The target is a bacterial hydroxyacylglutathione hydrolase.

Target sequence: MLQITPIKAFDDNYIWAIRNPGAATAVAVDPGDETPLLDWLQENSLTLSAVLITHHHYDHVGGVPELREAFPDLKVFGPARESIKGVTDPLHEGDRPLIPGLDADFQVLEVPGHTAGHIAYLGEQALFCGDTLFAAGCGRVFDGSMAQLANSLRRIADLPAETKIYCAHEYTLDNLGFARWVEPQSKAVAQRTETEQAKRQSGEPTLPSTLQVELATNPFLRTQVPSVVAAAEKVAGKTLTDHAEIFKVIRQWKDREYD

Starting binder: GELERRARFLQKRLERLQREIREYEQRQEDARRALREARRGPRAPRRAERALGRLRDAIERGAFAREIYPEVQADLLEALARIRLSRRFGR

Every structure and outcome here came from a computer prediction, and none was measured in an experiment.

The first variant edited the starting binder, the initial baseline, with R46K/R61S. R46 had lain against the target's P65 and formed salt bridges with E66 and E69, while R61 paired with its D59 and touched F142. Predicted binding was greatly reduced, and no reliable complex emerged. Lysine keeps arginine's charge but not its broad, branched tip, and serine loses both charge and reach, so either edit could have been responsible.

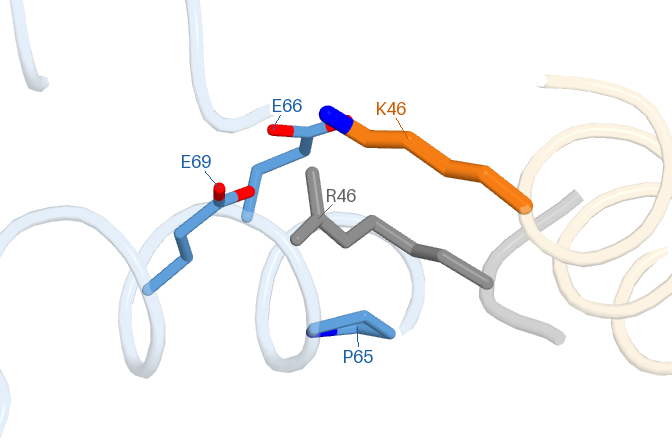
R46K near the target's P65, E66 and E69, overlaid on the baseline pose, with the old side chain gray, the new one orange and target residues blue. Each close-up shows one of several predicted models, with close polar atoms joined by dashes; only those that persist from model to model count as bonds in the text.

In R16L/G53S/E60H, R16 had hydrogen-bonded to the backbone of the target's D259, and G53 had grazed its Y58. E60 had hydrogen-bonded to the target's H56 and H57 and rested on F142, close to the like-charged D143. The variant scored far below the baseline and could not be placed with confidence. Disturbing the histidine bonds was one plausible cause.

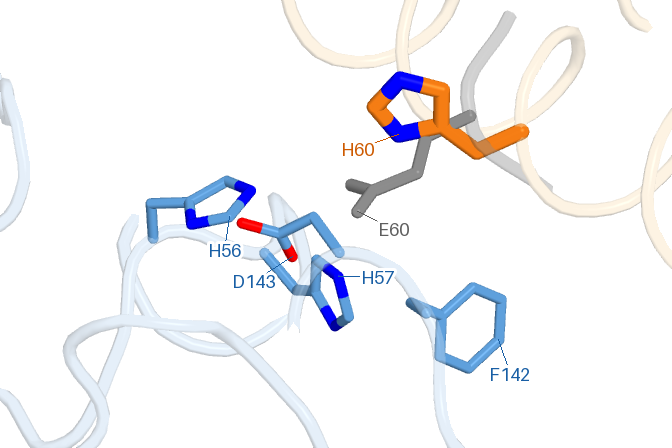
E60H beside the target's H56, H57, F142 and D143.

R13Y/R46K/R54N changed R46 along with two other arginines. R13 had lain along the target's C-terminal tail, bonding to the backbone of D255 and R256, and R54 had packed against and hydrogen-bonded to the target's Y58. Predicted binding fell sharply, leaving no dependable pose. Three separate attachment points had changed at once, which obscured the cause.

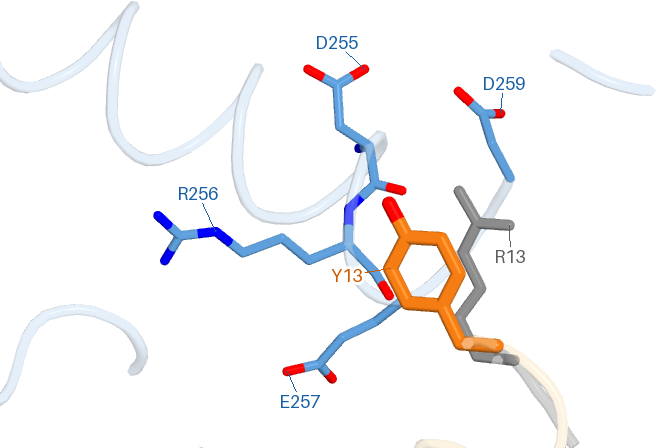
R13Y, overlaid on the baseline pose, with the target's D255, R256, E257 and D259.

R16K/R50M altered R16, with its backbone bond, and R50, which had formed salt bridges with the target's E34 and E66 and leaned on Y58. The pair was predicted to weaken binding. K16 kept the bond to the target's D259, but M50 only brushed Y58, G62 and P65, and the binder's R13 slipped off E257. The lost salt bridges seemed the likeliest cost, since methionine has no charge to offer.

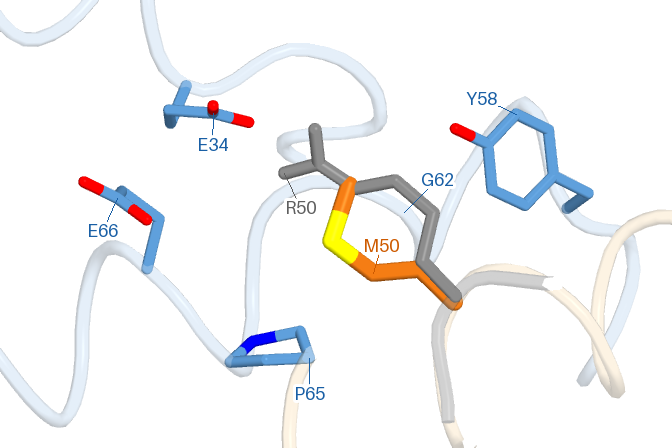
R50M among the target's E34, Y58, G62, P65 and E66.

R6L/E60D/E71D shortened the histidine-binding E60 and edited two salt bridge partners: R6 had paired with the target's E257, and E71 with its R256. Predicted binding was much reduced, with no trustworthy placement. Leucine cannot form a salt bridge, and the aspartates, each a carbon shorter than glutamate, may have fallen short of their partners.

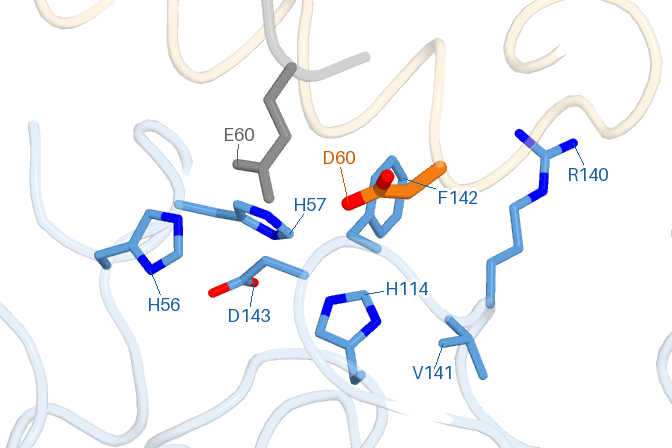
E60D, overlaid on the baseline pose, near the target's H56, H57, F142 and D143.

In E20K/P45E/R61F, E20 had formed a salt bridge with the target's R140, P45 had made no lasting contact, and R61 had touched the target's D59 and F142. Predicted binding improved, and this variant became the baseline. F61 packed against the target's H57 and F142, and K20 bonded to the backbone of D259, while E45 stayed clear. The binder's D57 also gained contacts with H57 and the Y58 backbone, and R13 no longer sat near the like-charged R140. An aromatic ring between two target rings plausibly helped, though no edit was tested alone.

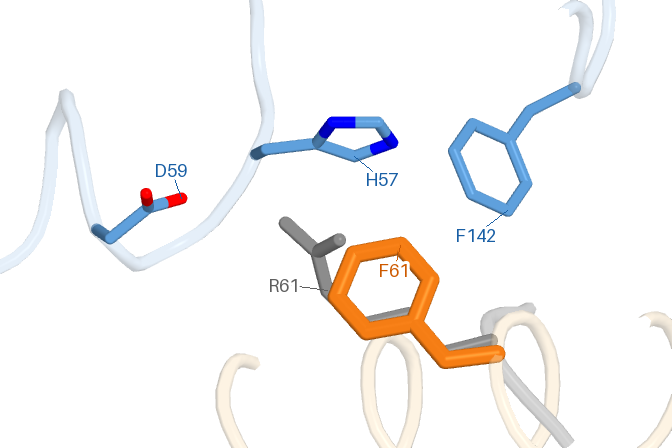
R61F with the target's H57, D59 and F142.

R13M/K20R/R50D came next. R13 had been bonding to the target's backbone at D255, R256 and D259, K20 to that of D259, and R50 had paired with E34. The result scored far below the baseline and gave no convincing complex. Methionine cannot donate those hydrogen bonds, and D50 probably brought negative charge toward an acidic patch.

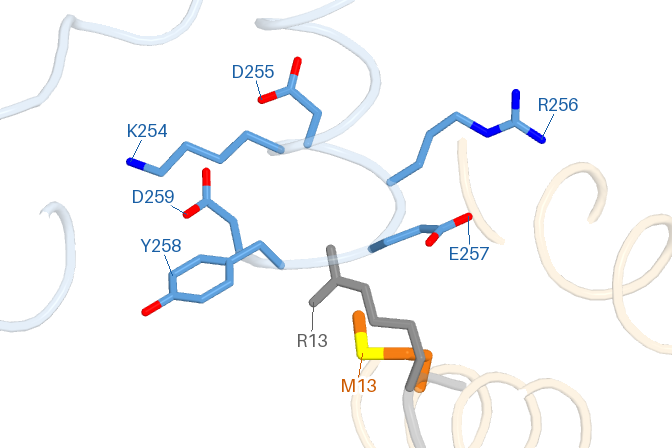
R13M, overlaid on the baseline pose, along the target's K254 to D259.

F9K/R54N replaced F9, which had rested on the target's W181 and E257, and R54, a partner of its Y58. Predicted binding was reduced. K9 scarcely reached W181, and N54 still touched Y58 but without the hydrogen bond. The binder's L10 met E257, and R13 was again near the target's R140. Poorer packing and the missing bond may both have contributed.

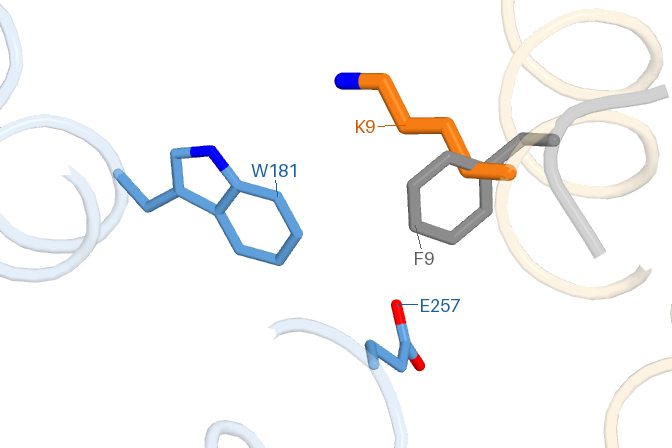
F9K near the target's W181 and E257.

R13K/E60D/F61Y made conservative substitutions at R13, on the target's tail, and at E60 and F61, both touching its H57 and F142. Together they were predicted to weaken binding severely, and the binder found no reliable position. These sites may depend on exact geometry: lysine has fewer hydrogen-bond donors, aspartate is shorter, and tyrosine adds a hydroxyl that needs room.

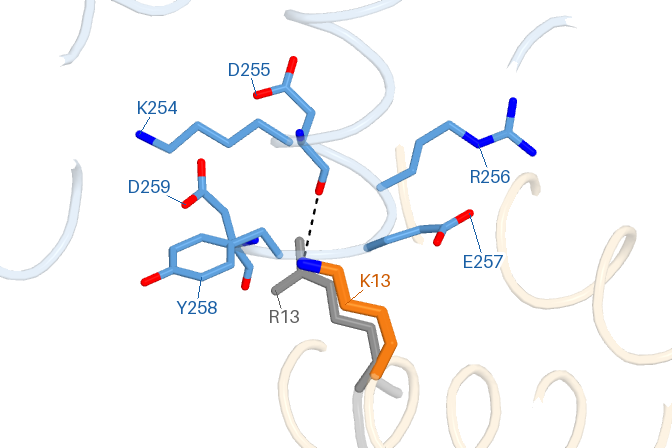
R13K beside the target's K254 to D259.

F9L/R13H/R46W revisited F9 on the target's W181, R13 on its tail and R46 at its E66 and E69. Predicted binding dropped steeply. L9 made only glancing contact with W181, H13 kept two backbone partners but lost D255, and W46 packed on P65 and E69 without either salt bridge. Retained packing apparently could not make up for the lost polar interactions.

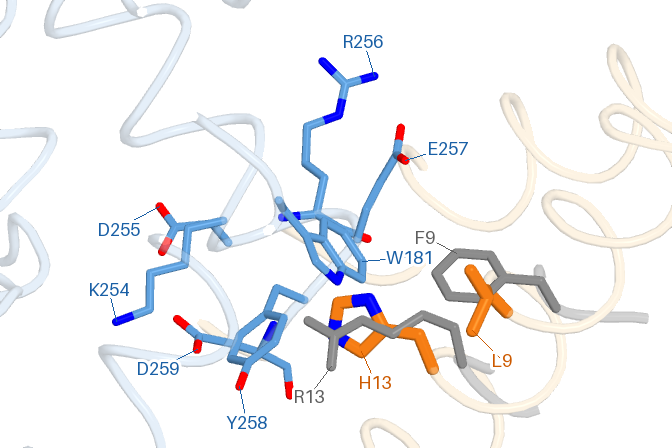
R13H and F9L with the target's W181 and K254 to D259.

R8E/R19A changed two first-helix arginines that had no steady contact with the target. The variant scored above the baseline and replaced it. Neither new residue touched the target consistently either, so contacts did not explain the gain. Reduced charge repulsion within this arginine-rich helix was one possibility.

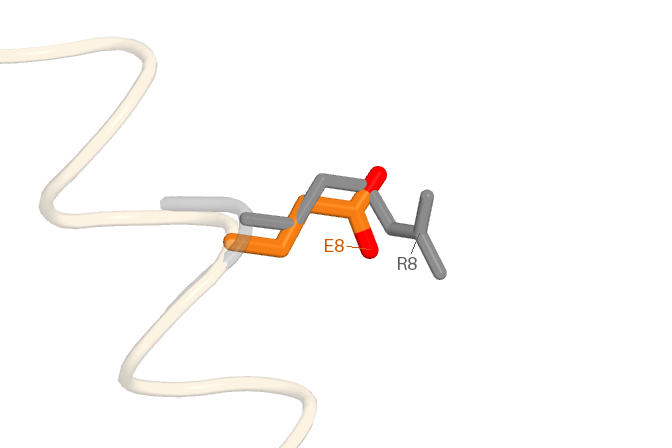
R8E, with no target residue close enough to draw.

In R16K/R54M/V72A, R16 had by then only skimmed the target's E257 and Y258, R54 had bonded to its Y58, and V72 had packed on its R256. Predicted binding was reduced. K16 gained a backbone bond to D259, but M54 touched Y58 without a hydrogen bond, and A72 lost contact. As with N54, packing alone may have been insufficient, although the smaller A72 could also account for the decline.

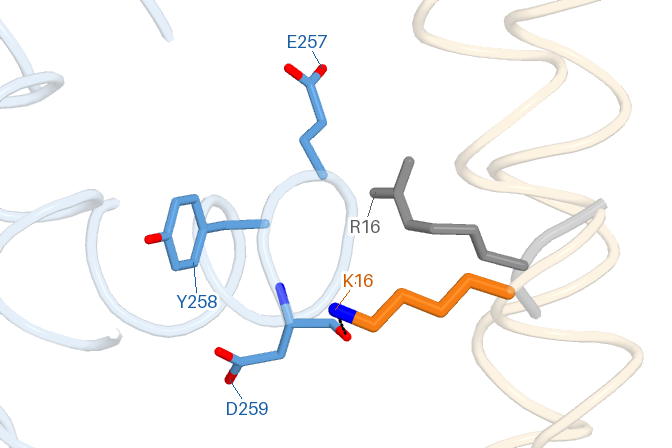
R16K near the target's E257, Y258 and D259.

E49L/F61L/F64I removed the salt bridge between E49 and the target's K85, along with two rings: F61 had lain on the target's H57 and F142, and F64 on its R140, F142 and D255. The variant scored far below the baseline, with no credible pose. Branched aliphatic side chains may have covered this surface less well than flat rings, though the lost salt bridge could also have mattered.

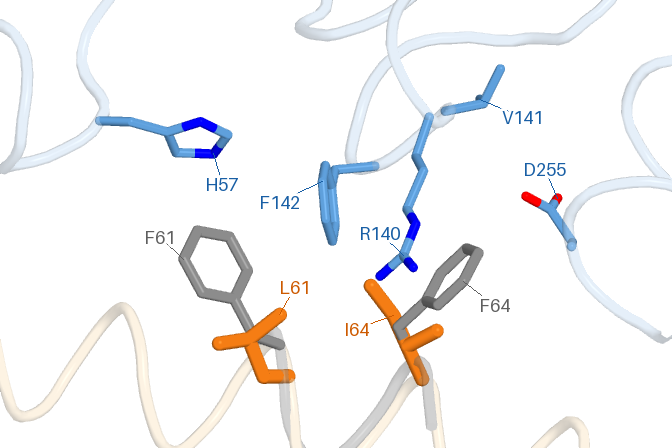
F64I and F61L, overlaid on the baseline pose, with the target's H57, R140, F142 and D255.

R50A/E60R edited R50, paired with the target's E34, and E60, bonded to its H57 near D143. Predicted binding was greatly reduced, and the binder's placement became uncertain. Arginine might have been expected to suit D143, but it is bulkier and cannot accept hydrogen bonds as glutamate does. The simultaneous loss of the R50 salt bridge left the cause open.

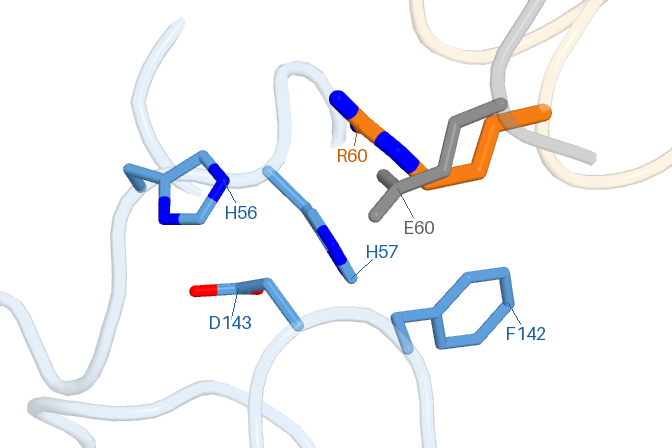
E60R beside the target's H56, H57, F142 and D143.

In R16K/R22E/P70A, R16 had lightly touched the target's E257 and Y258, while R22 and P70 had no regular contact. These edits were predicted to strengthen binding and were kept. None of the new residues held a steady contact. The binder's K20 regained its backbone bond to D259, while F9 lost its packing on W181 and R13 its packing on D259. The contacts offered no clear explanation, though removing a proline may have steadied the second helix. R16K had also appeared in two lower-scoring variants, so its own effect remained unknown.

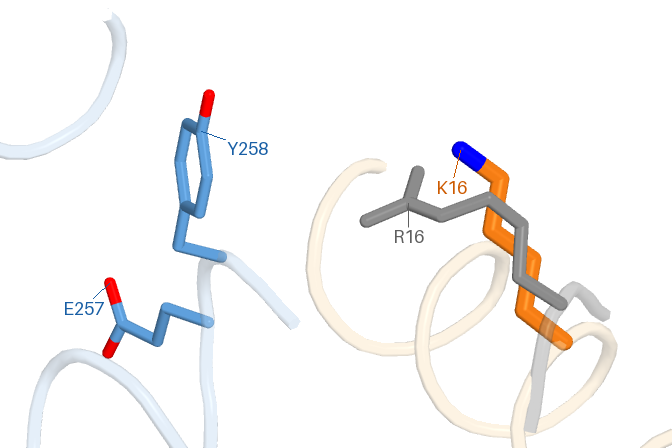
R16K with the target's E257 and Y258.

That variant was the best overall. It carried R8E/R16K/R19A/E20K/R22E/P45E/R61F/P70A and scored far above the starting binder, with a confidently predicted interface.

Final binder: GELERRAEFLQKRLEKLQAKIEEYEQRQEDARRALREARRGPRAERRAERALGRLRDAIEFGAFAREIYAEVQADLLEALARIRLSRRFGR

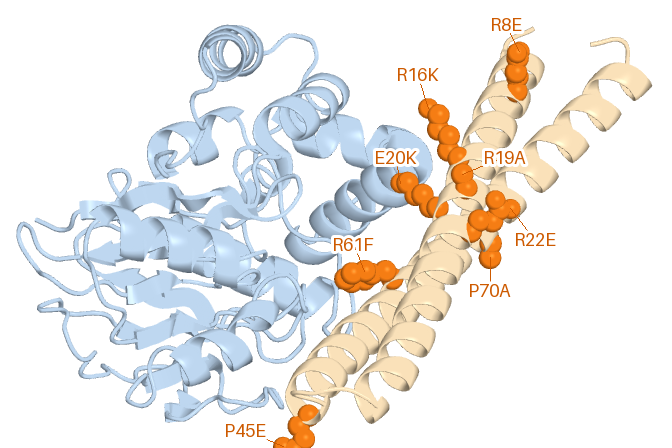
The final complex, with the target pale blue, the binder pale orange and the side chains that differ from the start as orange spheres.

For this target, the predictions favor arginines at binder positions 46 and 50, facing the target's acidic E66, E69 and E34, and another at 54 to hydrogen-bond with Y58. They favor glutamate at 60 for the target's H57, and phenylalanines at 61 and 64 against its F142. Along the target's tail, they favor R13 and K20 as donors to the backbone, R6 and F9 at E257, and E71 and V72 at R256.

Every variant that replaced the binder's R13, R46, R50, R54 or E60 scored below its baseline, even with similar side chains, so the predictions argue against shortening, neutralizing or reversing the charge of these residues. They were more receptive to removing arginines and prolines that lay away from the interface. Because every variant combined edits, each of these preferences remains an inference.